User: The target is ribosome maturation factor RimM from Muribaculaceae: MKAVTKTGMLRIARIIKSNGIEGEVQAELFIPSDEIQKEEPVYIIFDGLPVPFFIENLSPKGNRKAYLRLTDVENLEDADELEGKEIYILDDGGRDETGLFSIEGWTVYDTEGNEIGEITGSLDIPENPCIIVEHNGKEIYIPFHEDLIAGYDEETGKISMDIPEGLL
The starting binder is an 88-residue minibinder: SLSPEEKEKKKEKIRKKLEEIAEKIEDPEQREFFRELIEILFELADRPDVSEEEMVEFMKRVKKLEDPDFKKQFEKLLGELLRLIRKR

Modelled complex:
């Protein structure tokens, strides 16, 4: 899934809870763990201010979870402060593939609130990326550009899109 | 939580670490750029009204440092400073 903020930060994880007393946290991942670059900072927002951390260690726990060690998060109190917070990276425009992982299974609505269907996949076509949506028992292809996204809600897995007229 | 005086001492230590790193940069243009980033960082740190957009734009400027080691050191100290001024 590609959840880019207005400032261009991409959400890659959410911290679920502390793990132990030495600062490790358990996180839900929104991109594959092997796409997380430990040499680059990640950001957590405190009172509207993005604060960089480095991932010192990442231990995958299945496909969508991991244990993380973050810089200067060294005890239970530090880790507890992070519970429920989201982890971001700067979107430099070269990571188009990382967003597609997390939106499969989301429901697409038009701007009038009509349910269109569930996202079952994507096509990364140069200059015309598309999502694949199951609509009335058929697969339709919807162009997937930021200009067409009217809103989304990650908690419910819903996305509203300005769907081009005549699109199948 | 830290007193205002303790926070100021820690901010000064972070500034000194950044200035010491700048001294190690051999390319004069990159050294001056690094020093410019230090000045901007501490101007931002003294403002209570810094927006997410302003900080993200600053962080993108930091990404333009050419040497990955000096860049990573800046980013680590940037995080240390922001955690100092934003934590309870």
């Amino acid at each position: 899934m590609k959840a880019v903020t207005k400032t261009g930060m991409l959400r890659i994880a959410r911290i679920i809870k502390s793990n132990g007393i030495e600062g490790e946290v358990q996180a839900e991942l929104f991109i594959p763990s092997d796409e997380i670059q430990k040499e680059e900072p990640v950001y957590i927002i405190f009172d509207g201010l993005p604060v960089p951390f480095f991932i010192e260690n990442l231990s995958p726990k299945g496909n969508r979870k991991a244990y993380l060690r973050l810089t200067d998060v060294e005890n239970l109190e530090d880790a507890d402060e992070l519970e429920g917070k989201e982890i971001y990276i700067l979107d430099d425009g070269g990571r188009d593939e990382t967003g597609l992982f997390s939106i499969e299974g989301w429901t697409v609505y038009d701007t009038e609130g009509n349910e269109i269907g569930e996202i079952t996949g994507s096509l990364d076509i140069p200059e015309n990326p598309c999502i694949i949506v199951e609509h009335n028992g058929k697969e339709i292809y919807i162009p997937f550009h930021e200009d067409l996204i009217a809103g989304y809600d990650e908690e419910t897995g819903k996305i509203s899109m300005d769907i081009p007229e005549g699109l199948l | 939580s830290l007193s205002p005086e303790e926070k100021e001492k820690k901010k000064e230590k972070i500034r000194k670490k950044l200035e010491e790193i700048a001294e190690k940069i051999e390319d004069p243009e990159q050294r001056e750029f690094f020093r410019e980033l230090i000045e901007i960082l501490f101007e931002l740190a003294d403002r209570p009204d810094v927006s997410e957009e302003e900080m993200v734009e600053f962080m993108k400027r930091v990404k333009k440092l050419e040497d990955p080691d000096f860049k990573k050191q800046f980013e680590k100290l940037l995080g240390e400073l922001l955690r100092l001024i934003r934590k309870r």
Where do they meet?

Reply: Binder helices 3 and 4 lie across the target's strand residues M9, Y43, L49 to F53 and L90, with loop residues T7, E40, P41, F54 and D72 nearby. Every structure and outcome here is computed, with no binding measurements behind it.

User: How do you rate the binder mutations K72→E and L82→V?

Reply: Very harmful to binding, the prediction says. Both positions keep their target partners, F54 and V51 respectively, and the valine adds P52. Binder K63 leaves target P41, but the contacts hardly explain so large a drop.

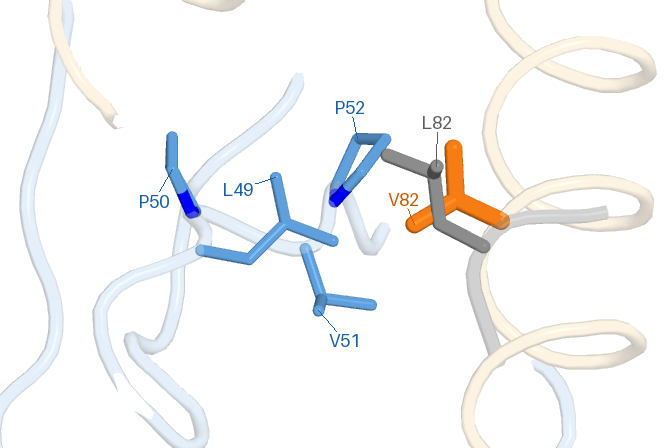
L82→V beside target V51 and P52, with the old side chain gray, the new one orange and target residues blue. These views use one predicted model apiece and draw its polar contacts as dashes; a bond that most other predictions lack is treated as absent in the text.

User: Is binding preserved, improved or reduced by M55→V with E75→L?

Reply: Reduced, as modelled. Methionine spans target L49 and P50, while the shorter valine reaches only P50. Leucine adds target P52 to P41 and F54, but binder R83 loses its hydrogen bond to the P52 backbone.

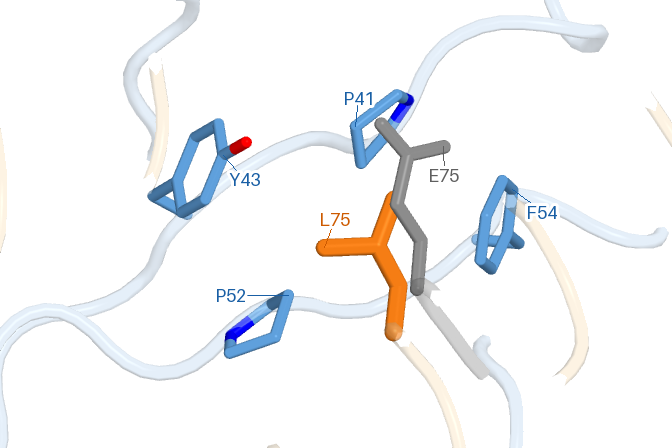
E75→L near target P41, P52 and F54.

User: If the best design so far acquires K13→E and L78→Q, which way does binding move?

Reply: Probably nowhere; the prediction stays flat. Position 13 has no lasting target contact either way. Glutamine rests against target P52 as leucine does, suggesting that this spot accepts a polar side chain.

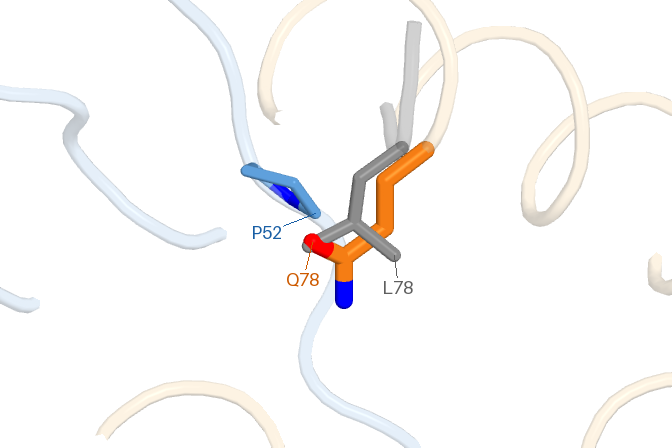
L78→Q beside target P52.

User: How does a candidate with E52→D and E75→N compare in affinity?

Reply: It is predicted to fall short. Glutamate 52 hydrogen-bonds to target T7 and touches M9 and P50; aspartate, a carbon shorter, merely touches T7. Asparagine keeps target P41 and F54, so lost reach at 52 is a plausible cause.

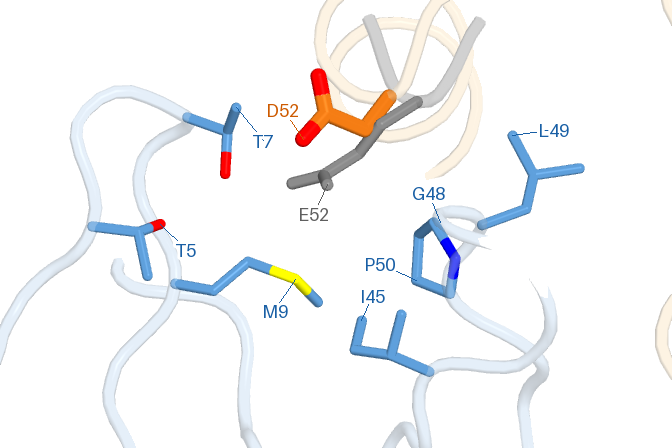
E52→D near target T7, M9 and P50.

User: Do K63→R and E75→Q improve recognition of the target?

Reply: No; predicted recognition is unaffected. Arginine keeps the salt bridge to target E40 and adds D92, but gives up P41. Glutamine removes a negative charge near E40, with no evident net gain.

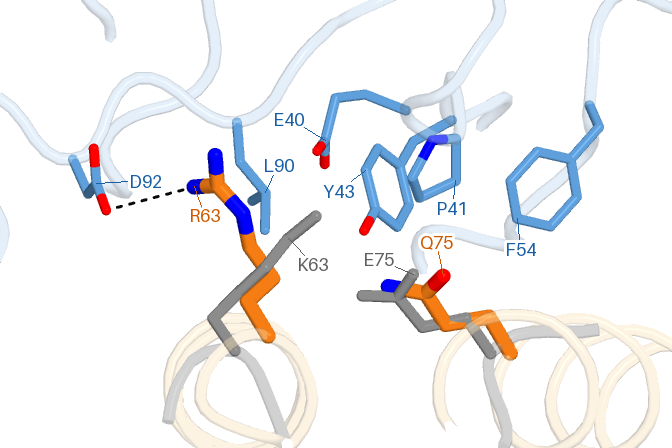
K63→R and E75→Q among target E40, P41, F54 and D92.

User: Does a candidate with E52→M and L78→Q hold on more tightly?

Reply: Seemingly not; its modelled grip stays similar. Methionine loses the hydrogen bond to target T7 but lies against T7, I45 and P50, while glutamine keeps P52. Length may matter more than charge at 52.

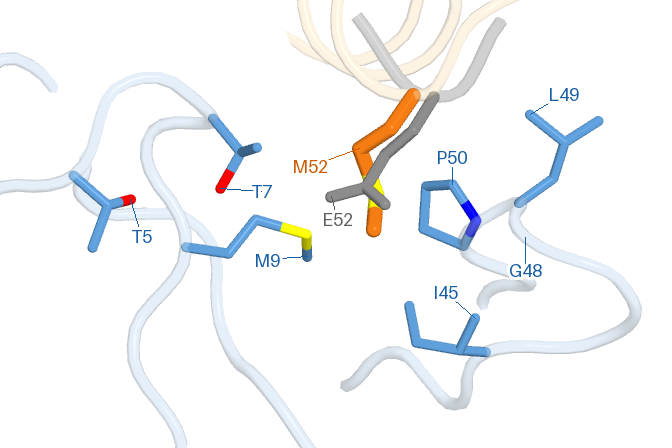
E52→M near target T7, I45 and P50.

User: How would you rate K60→R with K71→R?

Reply: Beneficial, most likely, by the prediction. Lysine 60 only grazes target T7 and L90, whereas arginine's branched tip donates hydrogen bonds to the backbone of T7 and D91. Position 71 goes from no steady contact to brushing target E40. The contacts point to R60, though neither mutation is isolated. Both carry forward in the best design so far.

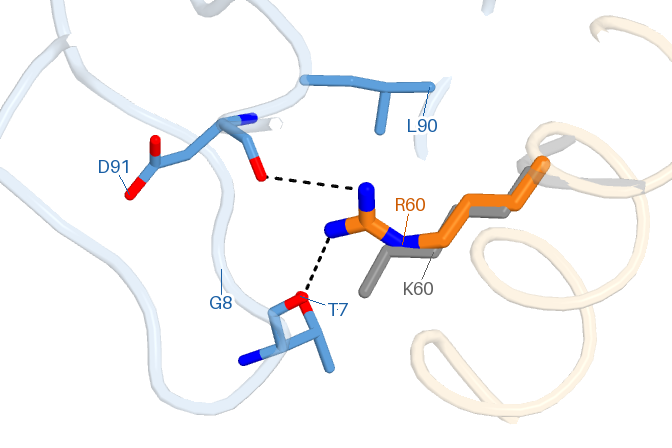
K60→R beside target T7 and D91.

User: Do K72→L and E75→Y preserve, improve or reduce binding?

Reply: They sharply reduce predicted binding. Both positions still touch target F54, and tyrosine adds P52, but binder K63 loses target E40 and P41, and binder M59 loses P50. The bulky ring may unsettle its neighbours, or lysine 72 may matter: both candidates replacing it fare badly.

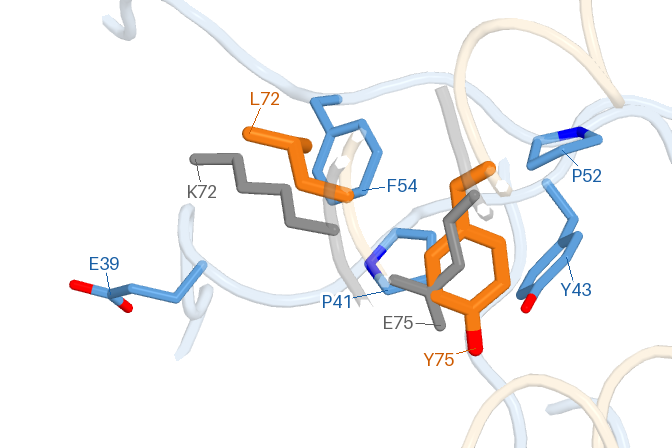
E75→Y and K72→L near target P41, P52 and F54.

User: Suppose the best design so far gains R71→H and K76→Y. Where does binding go?

Reply: Downward, in the model. Histidine skims target E40 much as arginine does, and tyrosine adds T71 to F54. Meanwhile, binder R60 loses its bond to target D91. Giving up positive charge near an acidic surface may also contribute.

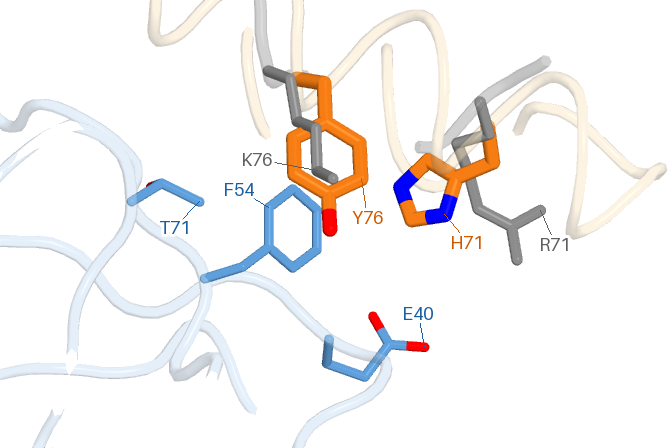
K76→Y and R71→H near target E40, F54 and T71.

User: How does M59→A with E75→Q compare with the best design so far?

Reply: Its expected affinity matches closely. Alanine keeps target Y43 but loses P50 and P52, and glutamine retains P41 and F54. New links from binder R60 to target G8 and binder K63 to target D92 may compensate.

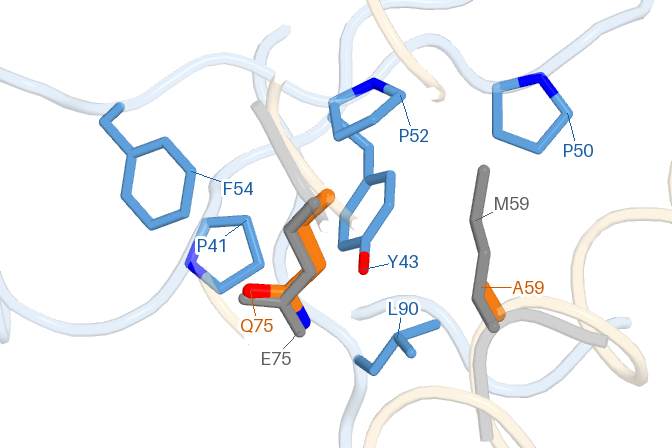
E75→Q and M59→A near target P41, Y43, P50, P52 and F54.

User: Do E75→H and E80→Q bring better recognition?

Reply: No; computed recognition is about the same. Histidine adds target P52, and glutamine replaces a like-charge encounter with target D72 by a hydrogen bond. Binder E52 slips off target M9 and P50, perhaps offsetting those gains.

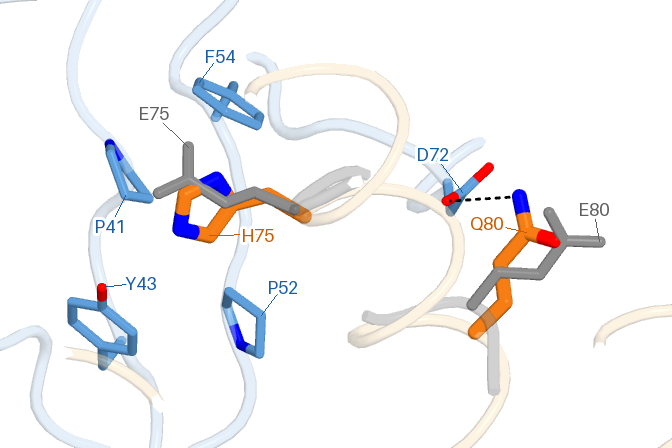
E75→H and E80→Q near target P52, F54 and D72.

User: Is the grip tighter with E52→L and K63→Y?

Reply: Seemingly not; the predicted grip loosens greatly. Leucine keeps glutamate's neighbours and adds target K6, but cannot hydrogen-bond to T7. Tyrosine trades the salt bridge to target E40 for a hydrogen bond. Binder R60 and R83 also lose backbone bonds to target T7 and P52, so the new shapes may fit poorly.

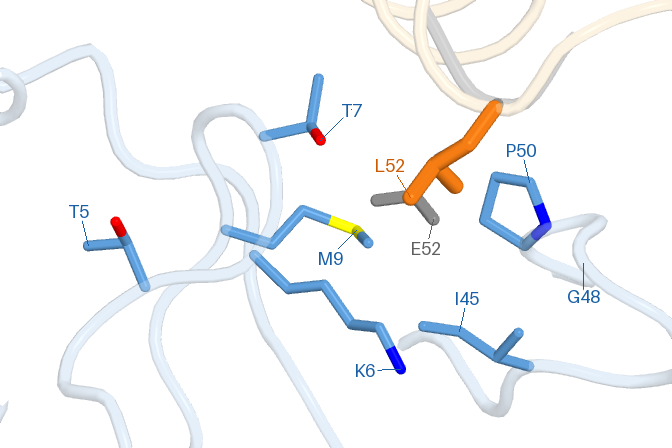
E52→L near target K6, T7, M9 and P50.

User: What is your rating of V56→S with K76→D?

Reply: Most likely very harmful, as computed. Valine nestles against target T7 and M9, which the small, polar serine scarcely reaches, and binder E52 loses its bond to T7. Aspartate still meets target F54 but brings negative charge to an acidic target. Either could be responsible.

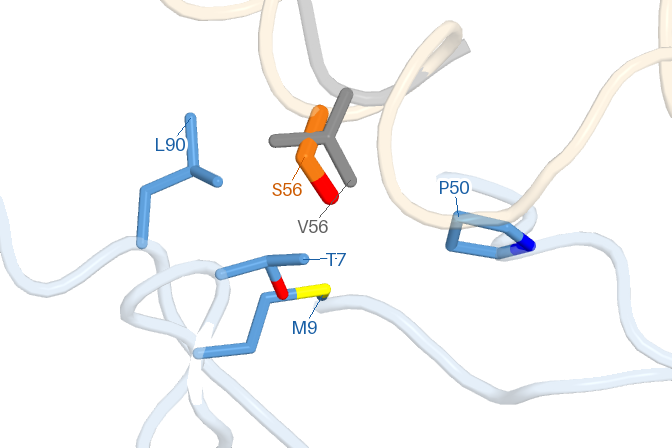
V56→S near target T7 and M9.

User: Is binding preserved, improved or reduced after R60→K and R83→S?

Reply: Preserved, in the prediction. Lysine loses the backbone bonds to target T7 and D91, and serine loses the bond to P52 and the salt bridge to D72. The contacts do not explain this tolerance, which cautions against crediting R60 alone for the earlier gain.

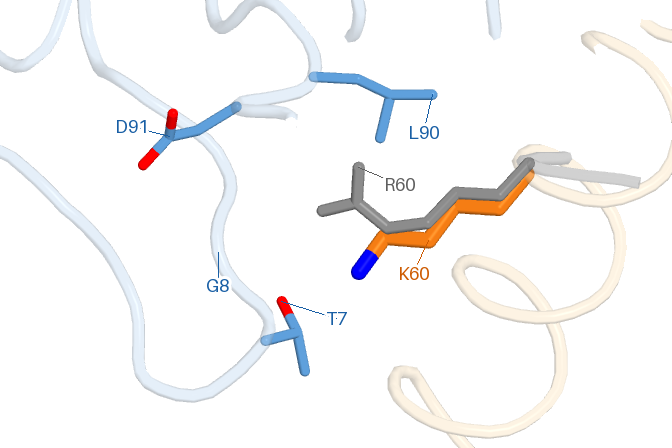
R60→K beside target T7 and D91.

User: Which way would M55→V and M59→L move binding?

Reply: Downward, according to the model. Valine again misses target L49, and leucine keeps Y43 and P50 but loses P52. Both candidates with V55 decline while alanine at 59 is tolerated, making 55 the likelier cause.

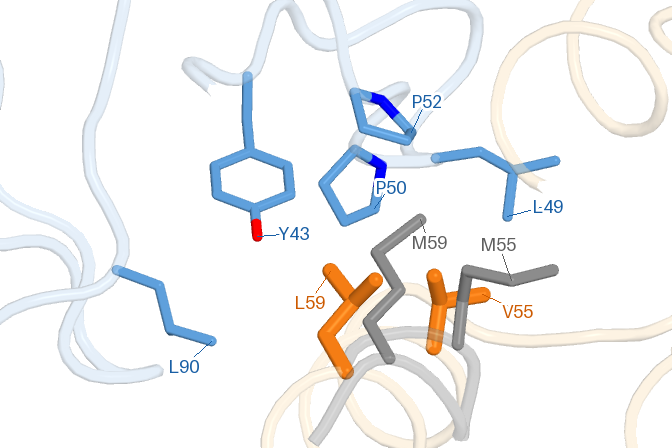
M59→L and M55→V near target Y43, L49, P50 and P52.

User: How does a candidate with E80→R and R86→L compare in affinity?

Reply: It is predicted to outperform the best design so far. Arginine 80 turns likely repulsion from target D72 into a salt bridge. At 86, where arginine only grazes target F46, leucine settles against F46 and L49, a hydrophobic match. Binder R83 also gains a salt bridge to target D78. The mutations share the credit, and both carry forward.

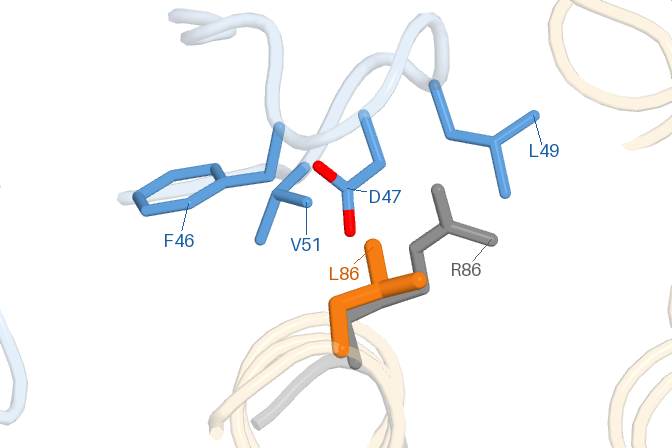
R86→L beside target F46 and L49.

User: Do S51→T and K63→Q improve recognition?

Reply: No; modelled recognition hardly changes. Either residue at 51 just brushes target L49. Glutamine forfeits the salt bridge to target E40, suggesting that it is dispensable here. Neither mutation is kept.

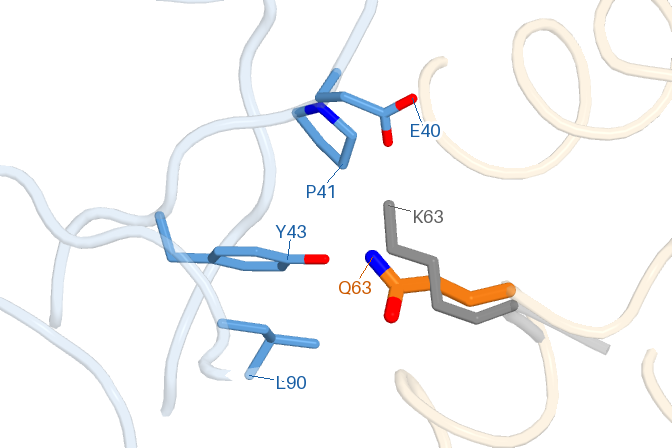
K63→Q near target E40, P41, Y43 and L90.

User: Which design is best overall?

Reply: The one carrying K60→R, K71→R, E80→R and R86→L, predicted to bind far better than the start, with a confidently modelled interface: SLSPEEKEKKKEKIRKKLEEIAEKIEDPEQREFFRELIEILFELADRPDVSEEEMVEFMRRVKKLEDPDFRKQFEKLLGRLLRLILKR

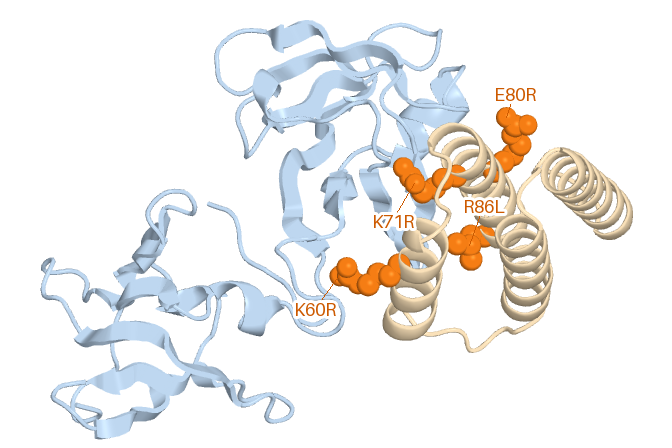
The final complex, with the target pale blue, the binder pale orange and side chains that differ from the start as orange spheres.

User: What does this target want from a binder?

Reply: The predictions favor hydrophobic cover for its strands and positive charge near its acidic residues. That means binder M55 on target P50, V56 on M9, L82 on V51 and L86 on F46 and L49. They favor arginine at binder 80 facing target D72, arginines at 60 and 71, and lysines at 72 and 76 beside target F54. Binder 52 does best with a long, flexible glutamate or methionine against target T7.

Binder 59, 78 and 83 accept some smaller or more polar replacements, 63 accepts arginine or glutamine, and 75 accepts glutamine or histidine. The predictions disfavor shortening 52, 55, 56 or 82, replacing the lysines at 72 and 76, and tyrosine at 63 or 75. Because every mutation comes paired with another, each of these preferences remains an inference.